# Editing a helical minibinder against PemK

The target is the growth inhibitor PemK from Ruminococcus. The site combines a largely nonpolar stretch near its C terminus with nearby strands and loops. The binder is a 63-residue minibinder of two helices.

Target sequence: MARKNKRLKTEYHRGLGFDPRKYITAPVQHHTTEHKPQRGDIWFADLGSHPDSSVQGGIRPVIILSNDMGNAHADTVNIVPMTRHLKKPELPCHTHLFPDSISDLHQHLDPSMILAEQLTTVSKHALRSYAGHISDADAMNRIETAVIAQLFLERRHPECL

Starting binder: DANERQREIQRLLQEVHKLKKELWEKMREFEEAGGEDPEIERELDEIEAELKKVGRKLLELMR

In silico complex, binder last:
């Protein structure tokens, strides 16, 4: 069991013919729909269709970054999507999240890259199911650093556009 | 009002996107000029300054 998970992580990072889209976790479960969205949560969200761009679409895991005052009272939240596709993994607007940084895990999540350049606002109705919560402060700091890199882009990192 | 704050965040995200496109286009123009055009460099500085202003406001609203 543990050896297969280690091999899968290795193949994910090395691109050995695995399509990251084929490692989508089990279908979204609805047993936990009573959980209210909070900053640091991971949810599967319906991001719609983006056929003409590299913007993430479909049902994807996302991280909620909006503050909890807004999360409690607004109709929308702010999110960054997660992907297993390692396009330009070294960019400062990209960071990585491993499942061992996630507490309260309700679904299997593969190691993923966080796309801070795709920070966006979505309706709470787009949030389909709760997947877990990021308890690791270092992981949250890295995600915040990637968002800061995205928002305060300097001319030396134009590829984060 | 929380929804008003979220609408402002969304507007600022759109502005960040716009400014990043402007920066990218101006960087290409700068490279085509050989990387030594003071007027283009000033324009790059202005776009970066506006991005920092927008980004700070966005972070204040999201935190």
């Amino acid at each position: 069991m543990a050896r297969k998970n280690k091999r899968l992580k290795t193949e994910y990072h090395r691109g050995l013919g695995f399509d990251p889209r084929k490692y989508i976790t089990a279908p979204v479960q609805h047993h936990t729909t009573e959980h209210k969205p909070q900053r640091g949560d991971i949810w599967f969200a319906d991001l719609g269709s983006h056929p003409d761009s590299s913007v993430q679409g479909g049902i994807r895991p996302v991280i909620i970054l909006s503050n909890d005052m807004g999360n409690a009272h607004a109709d929308t939240v702010n999110i960054v999507p997660m992907t297993r596709h390692l396009k330009k993994p070294e960019l400062p607007c990209h960071t990585h999240l491993f499942p061992d940084s996630i507490s309260d895990l309700h679904q299997h999540l593969d190691p993923s890259m966080i796309l801070a350049e795709q920070l966006t606002t979505v309706s709470k109705h787009a949030l389909r199911s709760y997947a877990g919560h990021i308890s690791d402060a270092d992981a949250m700091n890295r995600i915040e650093t990637a968002v800061i890199a995205q928002l305060f882009l300097e001319r030396r990192h134009p590829e984060c556009l | 009002d929380a929804n008003e704050r979220q609408r402002e965040i969304q507007r600022l995200l759109q502005e960040v996107h716009k400014l990043k496109k402007e920066l990218w286009e101006k960087m290409r123009e700068f490279e085509e000029a050989g990387g030594e055009d003071p007027e283009i460099e000033r324009e790059l500085d202005e776009i970066e300054a506006e991005l920092k202003k927008v980004g700070r406001k966005l972070l204040e609203l999201m935190r």

All structures and binding changes here are computed, and none is measured in the laboratory. Each trial modifies the best design so far, called the parent. Edited positions always belong to the binder.

## L13F+E41D+L51M+M62F

The complex with the L13F+E41D+L51M+M62F variant is predicted to be far weaker than the parent's. F13 retains the packing on target L119 and T120, D41 gains a salt bridge to target R155, and M51 rests on target L153. However, F62 loses target L65, binder V16 leaves target L151, and binder K20 loses its hydrogen bond to target Q150. The bulkier rings may disturb the fit, though no edit is isolated.

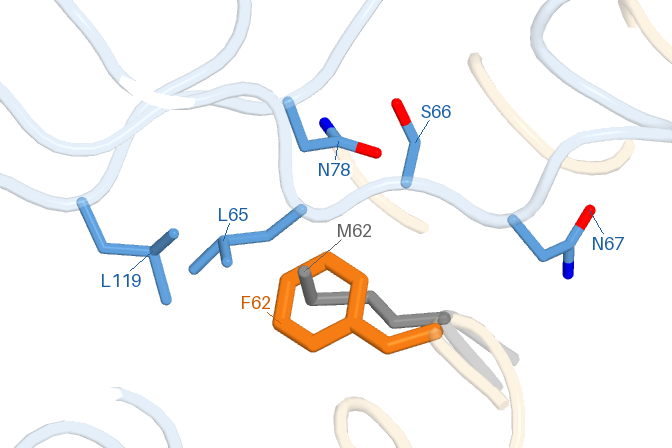
M62F beside target L65, N67, N78 and L119, with the old side chain gray, the new one orange and target residues blue. Here and below, any dashes link polar atoms that lie close in one sampled model; the text counts only contacts that most of the models share.

## G55Q

Against the parent, the G55Q variant loses on predicted affinity. In helix 2, G55 only grazes target L151 and F152. Glutamine reaches L151, but binder V16 and L58 lose that residue and binder K52 loses F152. Glycine probably leaves room for its neighbors to approach closely.

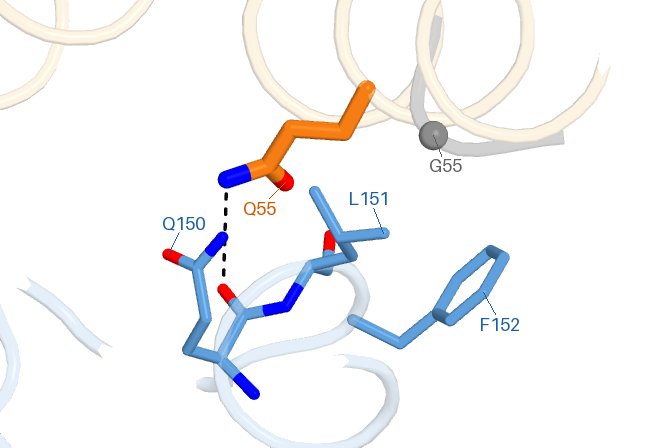
G55Q beside target Q150, L151 and F152.

## K20L+D45S+E48L+R56E

Bearing K20L+D45S+E48L+R56E, the binder is expected to bind much less strongly, and no reliable pose emerges. In the parent, K20 hydrogen-bonds to target Q150 and C160, R56 lies against target F152, and D45 and E48 form salt bridges with target R155. Removing both acidic partners of that arginine is one plausible cause.

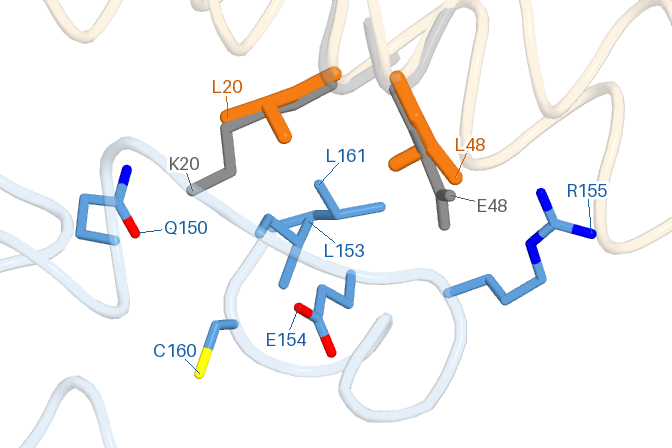
K20L and E48L overlaid on the parent's pose, near target Q150, R155, C160 and L161.

## M27V

After M27V, the binder is predicted to bind about as before. Both side chains at this helix 1 position lean on target R155, so methionine's extra length appears unnecessary. The parent is retained.

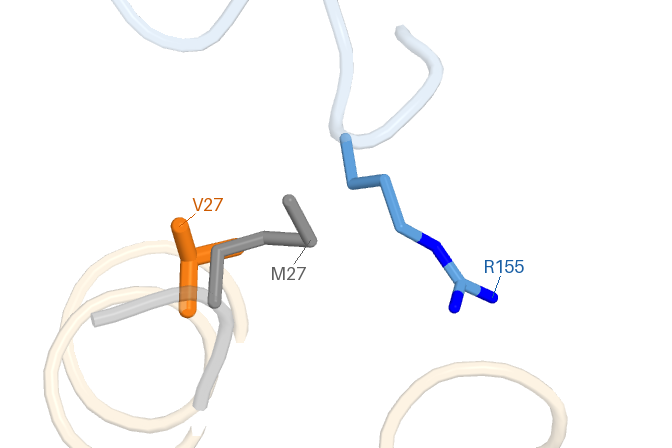
M27V beside target R155.

## N3F

Built from the parent, the N3F variant is the weaker binder in the model. At the start of helix 1, N3 touches target A74 and hydrogen-bonds to target D75. Phenylalanine cannot supply those bonds and finds no stable contact, while binder A2 also loses A74. A polar side chain seems to secure this end.

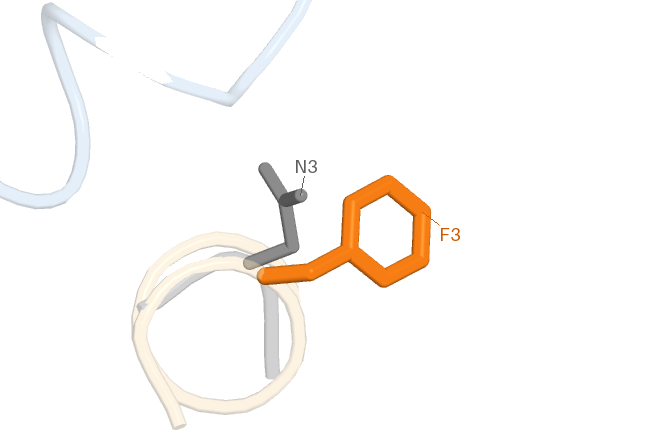
N3F with the parent overlaid on the new pose, where no target residue is near enough to be drawn.

## E41Q+G55V+M62F+R63H

With E41Q+G55V+M62F+R63H introduced, predicted affinity falls. Q41 stays peripheral, V55 meets target L151 and F152, and F62 keeps methionine's packing partners. H63 gives up the salt bridge to target E144. Binder N3 and E48 also lose hydrogen bonds, and binder R56 leaves F152. Crowding at position 55 would agree with G55Q, but the causes cannot be separated.

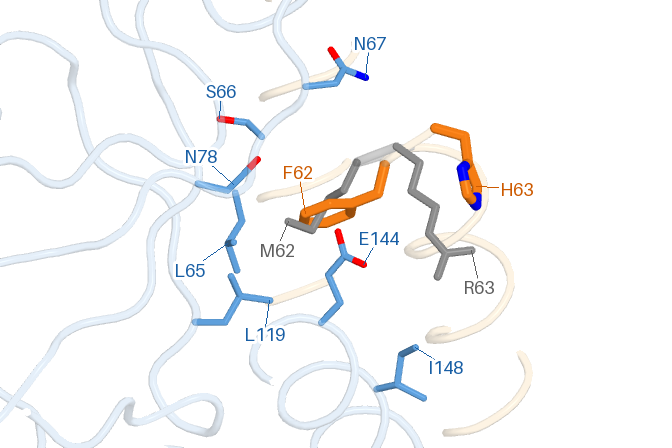
M62F and R63H near target L65, N67, N78, L119 and E144.

## A2V+Q10E+L13Y+R63Y

The A2V+Q10E+L13Y+R63Y variant is predicted to form a much looser complex than the parent, with no dependable pose. The helix 1 edits alter residues that sit against target H73, A74 and L119 through T121, while R63Y removes the charge facing target E144. The larger side chains may fit poorly, but no contacts are available to test this.

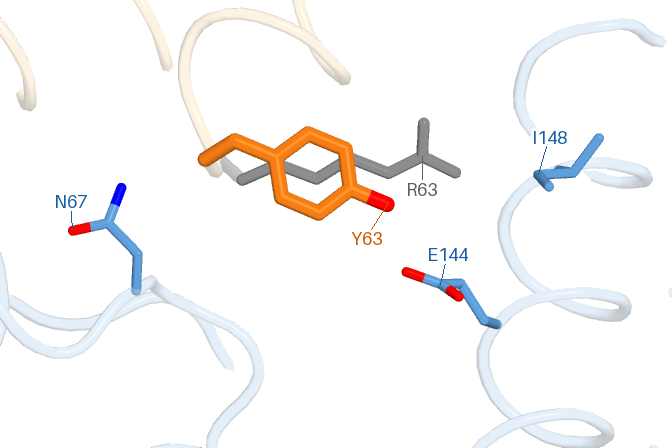
R63Y overlaid on the parent's pose, near target N67, E144 and I148.

## Q10R+E48G+L61Y+R63M

Against the parent, the Q10R+E48G+L61Y+R63M variant loses heavily on computed affinity and cannot be placed with confidence. Q10 had touched target T121, the backbone of L61 had bonded to target N67, and R63 had paired with target E144. E48G removes a partner of target R155 and may also destabilize helix 2, though its share of the loss is unknown.

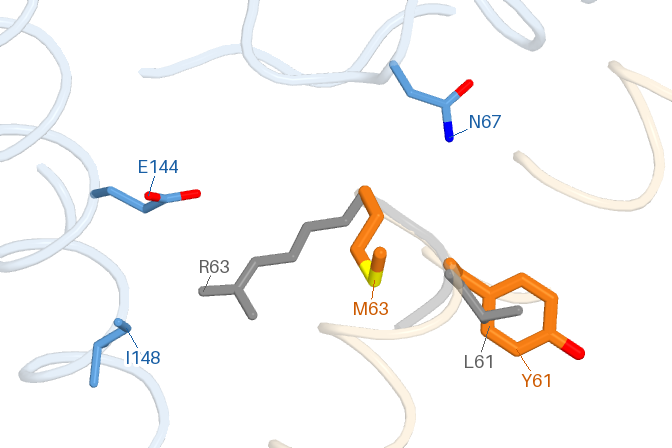
R63M and L61Y overlaid on the parent's pose, near target N67, E144 and I148.

## R63V

Bearing R63V, the binder is predicted to bind with about the same strength. The terminal residue trades its salt bridge with target E144 for packing on target R39, and binder M62 loses target L65. The bridge thus appears replaceable, and its loss alone is unlikely to explain the earlier declines. The parent is unchanged.

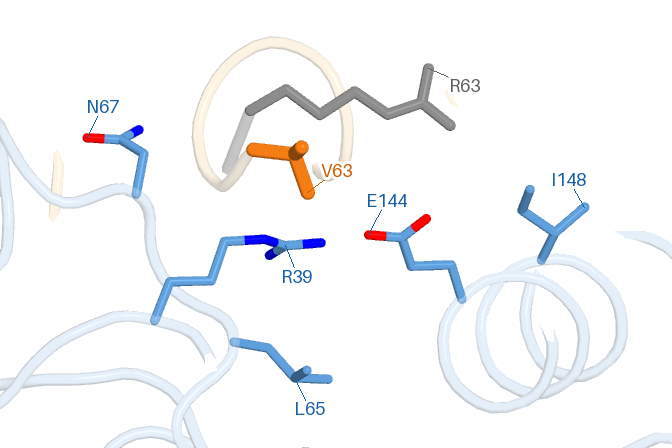
R63V among target R39, L65, N67, E144 and I148.

## Q6N

After Q6N, the binder is predicted to bind more loosely. From helix 1, Q6 hydrogen-bonds to both T76 and N78 on a target strand. The shorter asparagine bonds only to T76, and binder M62 also loses its packing on N78. Reach seems to matter even when the amide is conserved.

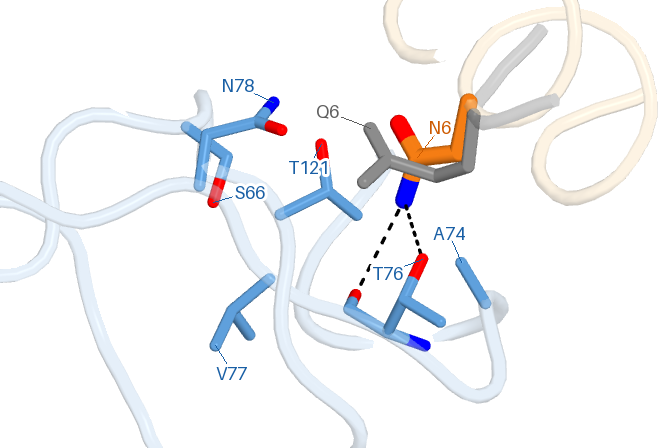
Q6N beside target T76, V77 and N78.

## L51A

Built from the parent, the L51A variant is the stronger binder by prediction and becomes the new parent. L51 makes only glancing contact with target L151 and L153, whereas alanine sits against target F152 and L153. The smaller side chain probably lets helix 2 settle closer. The gain comes despite binder Q10 leaving target T121 and binder K20 losing its hydrogen bond to target Q150.

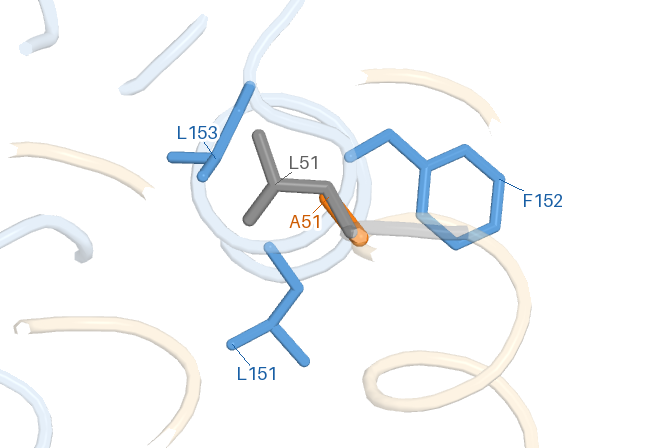
L51A beside target L151, F152 and L153.

## N3Y+K20V+A51L+L58W

With N3Y+K20V+A51L+L58W introduced, computed affinity falls sharply and the pose becomes uncertain. The edits remove the amide that bonds to target D75, shorten the lysine lying along target L153 and L161, and add bulk opposite target L151 and F152. The single edits at positions 3 and 51 suggest that those two changes contribute.

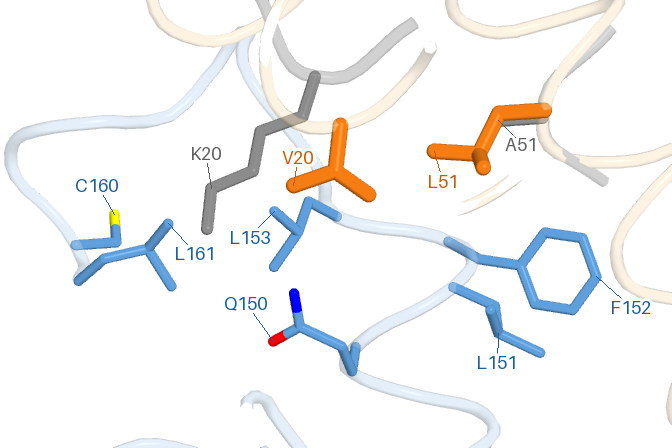
K20V and A51L near target L151, F152, L153 and L161.

## R5Q+V16N+H17K+W24R

The complex with the R5Q+V16N+H17K+W24R variant is predicted to be tighter than the parent's, and these helix 1 edits are carried forward. V16 had packed on target L151 and L153. Asparagine keeps the L151 contact and adds a hydrogen bond to its backbone, while binder K20 regains a bond to the backbone of target C160. R24 keeps target L161 but loses target P158, Q5 is marginal, and position 17 still has no lasting contact. The backbone bonds offer a plausible explanation, although no edit can be credited alone.

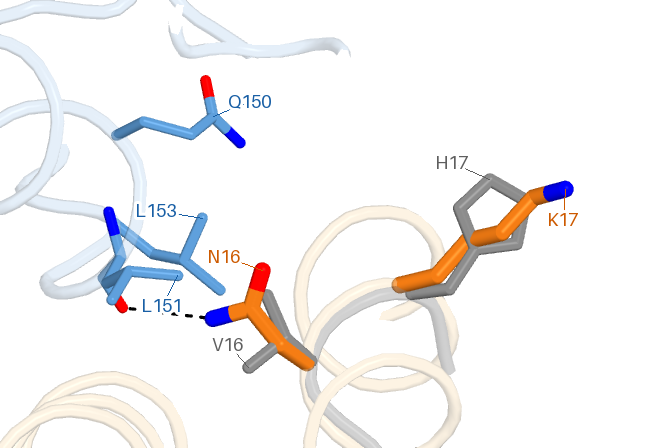
V16N and H17K near target Q150, L151 and L153.

## Q6I+L13R+N16T+L58Q

Against the parent, the Q6I+L13R+N16T+L58Q variant loses by a wide margin on predicted affinity. I6 exchanges hydrogen bonds to target T76 and N78 for contact with target A74. T16 loses the bond to target L151, although Q58 still touches that residue. R13 and binder Q5 gain hydrogen bonds, but binder N3 and K20 lose theirs to the target backbone. The new polar contacts apparently fail to compensate.

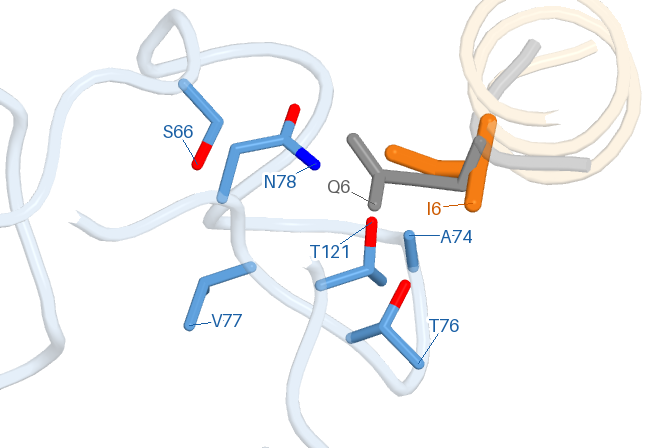
Q6I near target A74, T76 and N78.

## M27R

Bearing M27R, the binder is expected to bind with essentially unchanged strength, and the parent stands. Methionine touches target R155 and L161, whereas arginine moves to target P158. Together with M27V, this suggests a tolerant position.

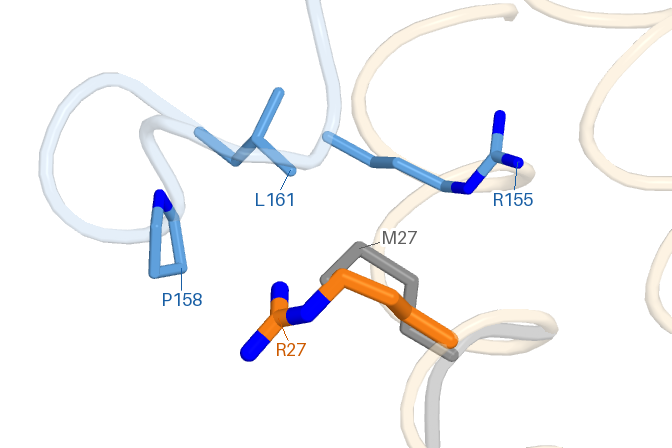
M27R near target R155, P158 and L161.

## N16D

After N16D, the binder is expected to bind far more loosely, and no credible pose is found. Aspartate has nearly the shape of asparagine but cannot donate a side-chain hydrogen bond to the backbone of target L151. Since valine is tolerated here without that bond, the larger penalty is probably a negative charge placed against a nonpolar surface.

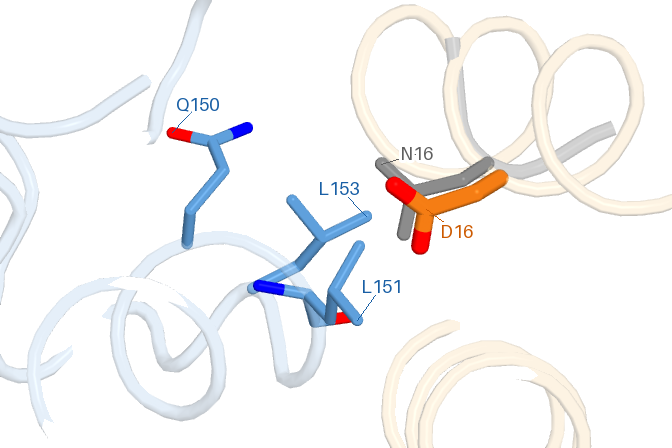
N16D overlaid on the parent's pose, near target Q150, L151 and L153.

## R24T

Built from the parent, the R24T variant is neither stronger nor weaker in the model and is not kept. Arginine rests on target L161, which threonine scarcely reaches, so this contact appears to add little.

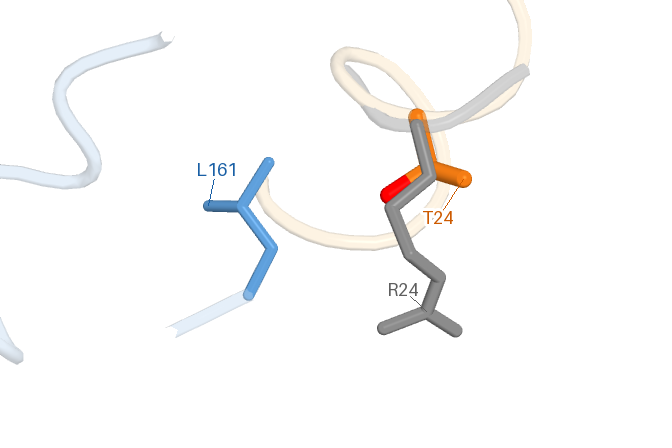
R24T beside target L161.

## The resulting design

The best design carries R5Q+V16N+H17K+W24R+L51A. It has a confidently modelled interface and is predicted to bind far more strongly than the starting binder.

Final binder: DANEQQREIQRLLQENKKLKKELREKMREFEEAGGEDPEIERELDEIEAEAKKVGRKLLELMR

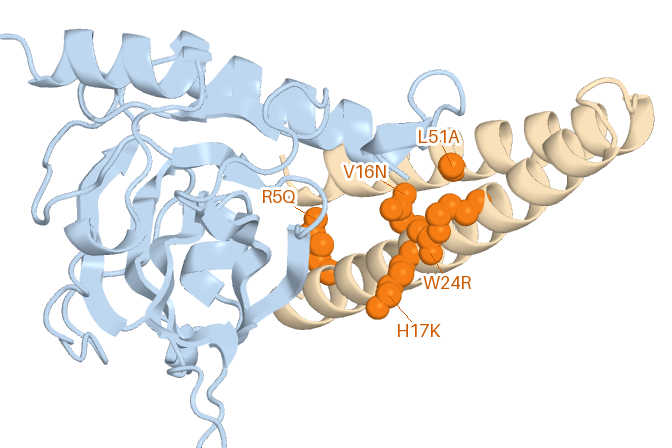
The final complex, with the target pale blue, the binder pale orange and side chains changed from the start as orange spheres.

## What the target wants from a binder

Against target L151, F152 and L153, the predictions favor a close fit, with alanine at binder position 51, glycine at 55 and a neutral side chain at 16, where asparagine can bond to the backbone. They also favor amides that reach their partners: binder N3 for target D75, and binder Q6 for target T76 and N78.

Other contacts persist in the best design, although no single edit tests them. Binder L13 and M62 cover target L119, binder L58 and L59 cover target L151, binder K20 reaches target C160, and binder D45 and E48 pair with target R155. Binder positions 24, 27 and 63 tolerate the single substitutions tried.

The predictions disfavor extra bulk at 51 or 55, a negative charge at 16, an aromatic ring at 3 and a shorter amide at 6.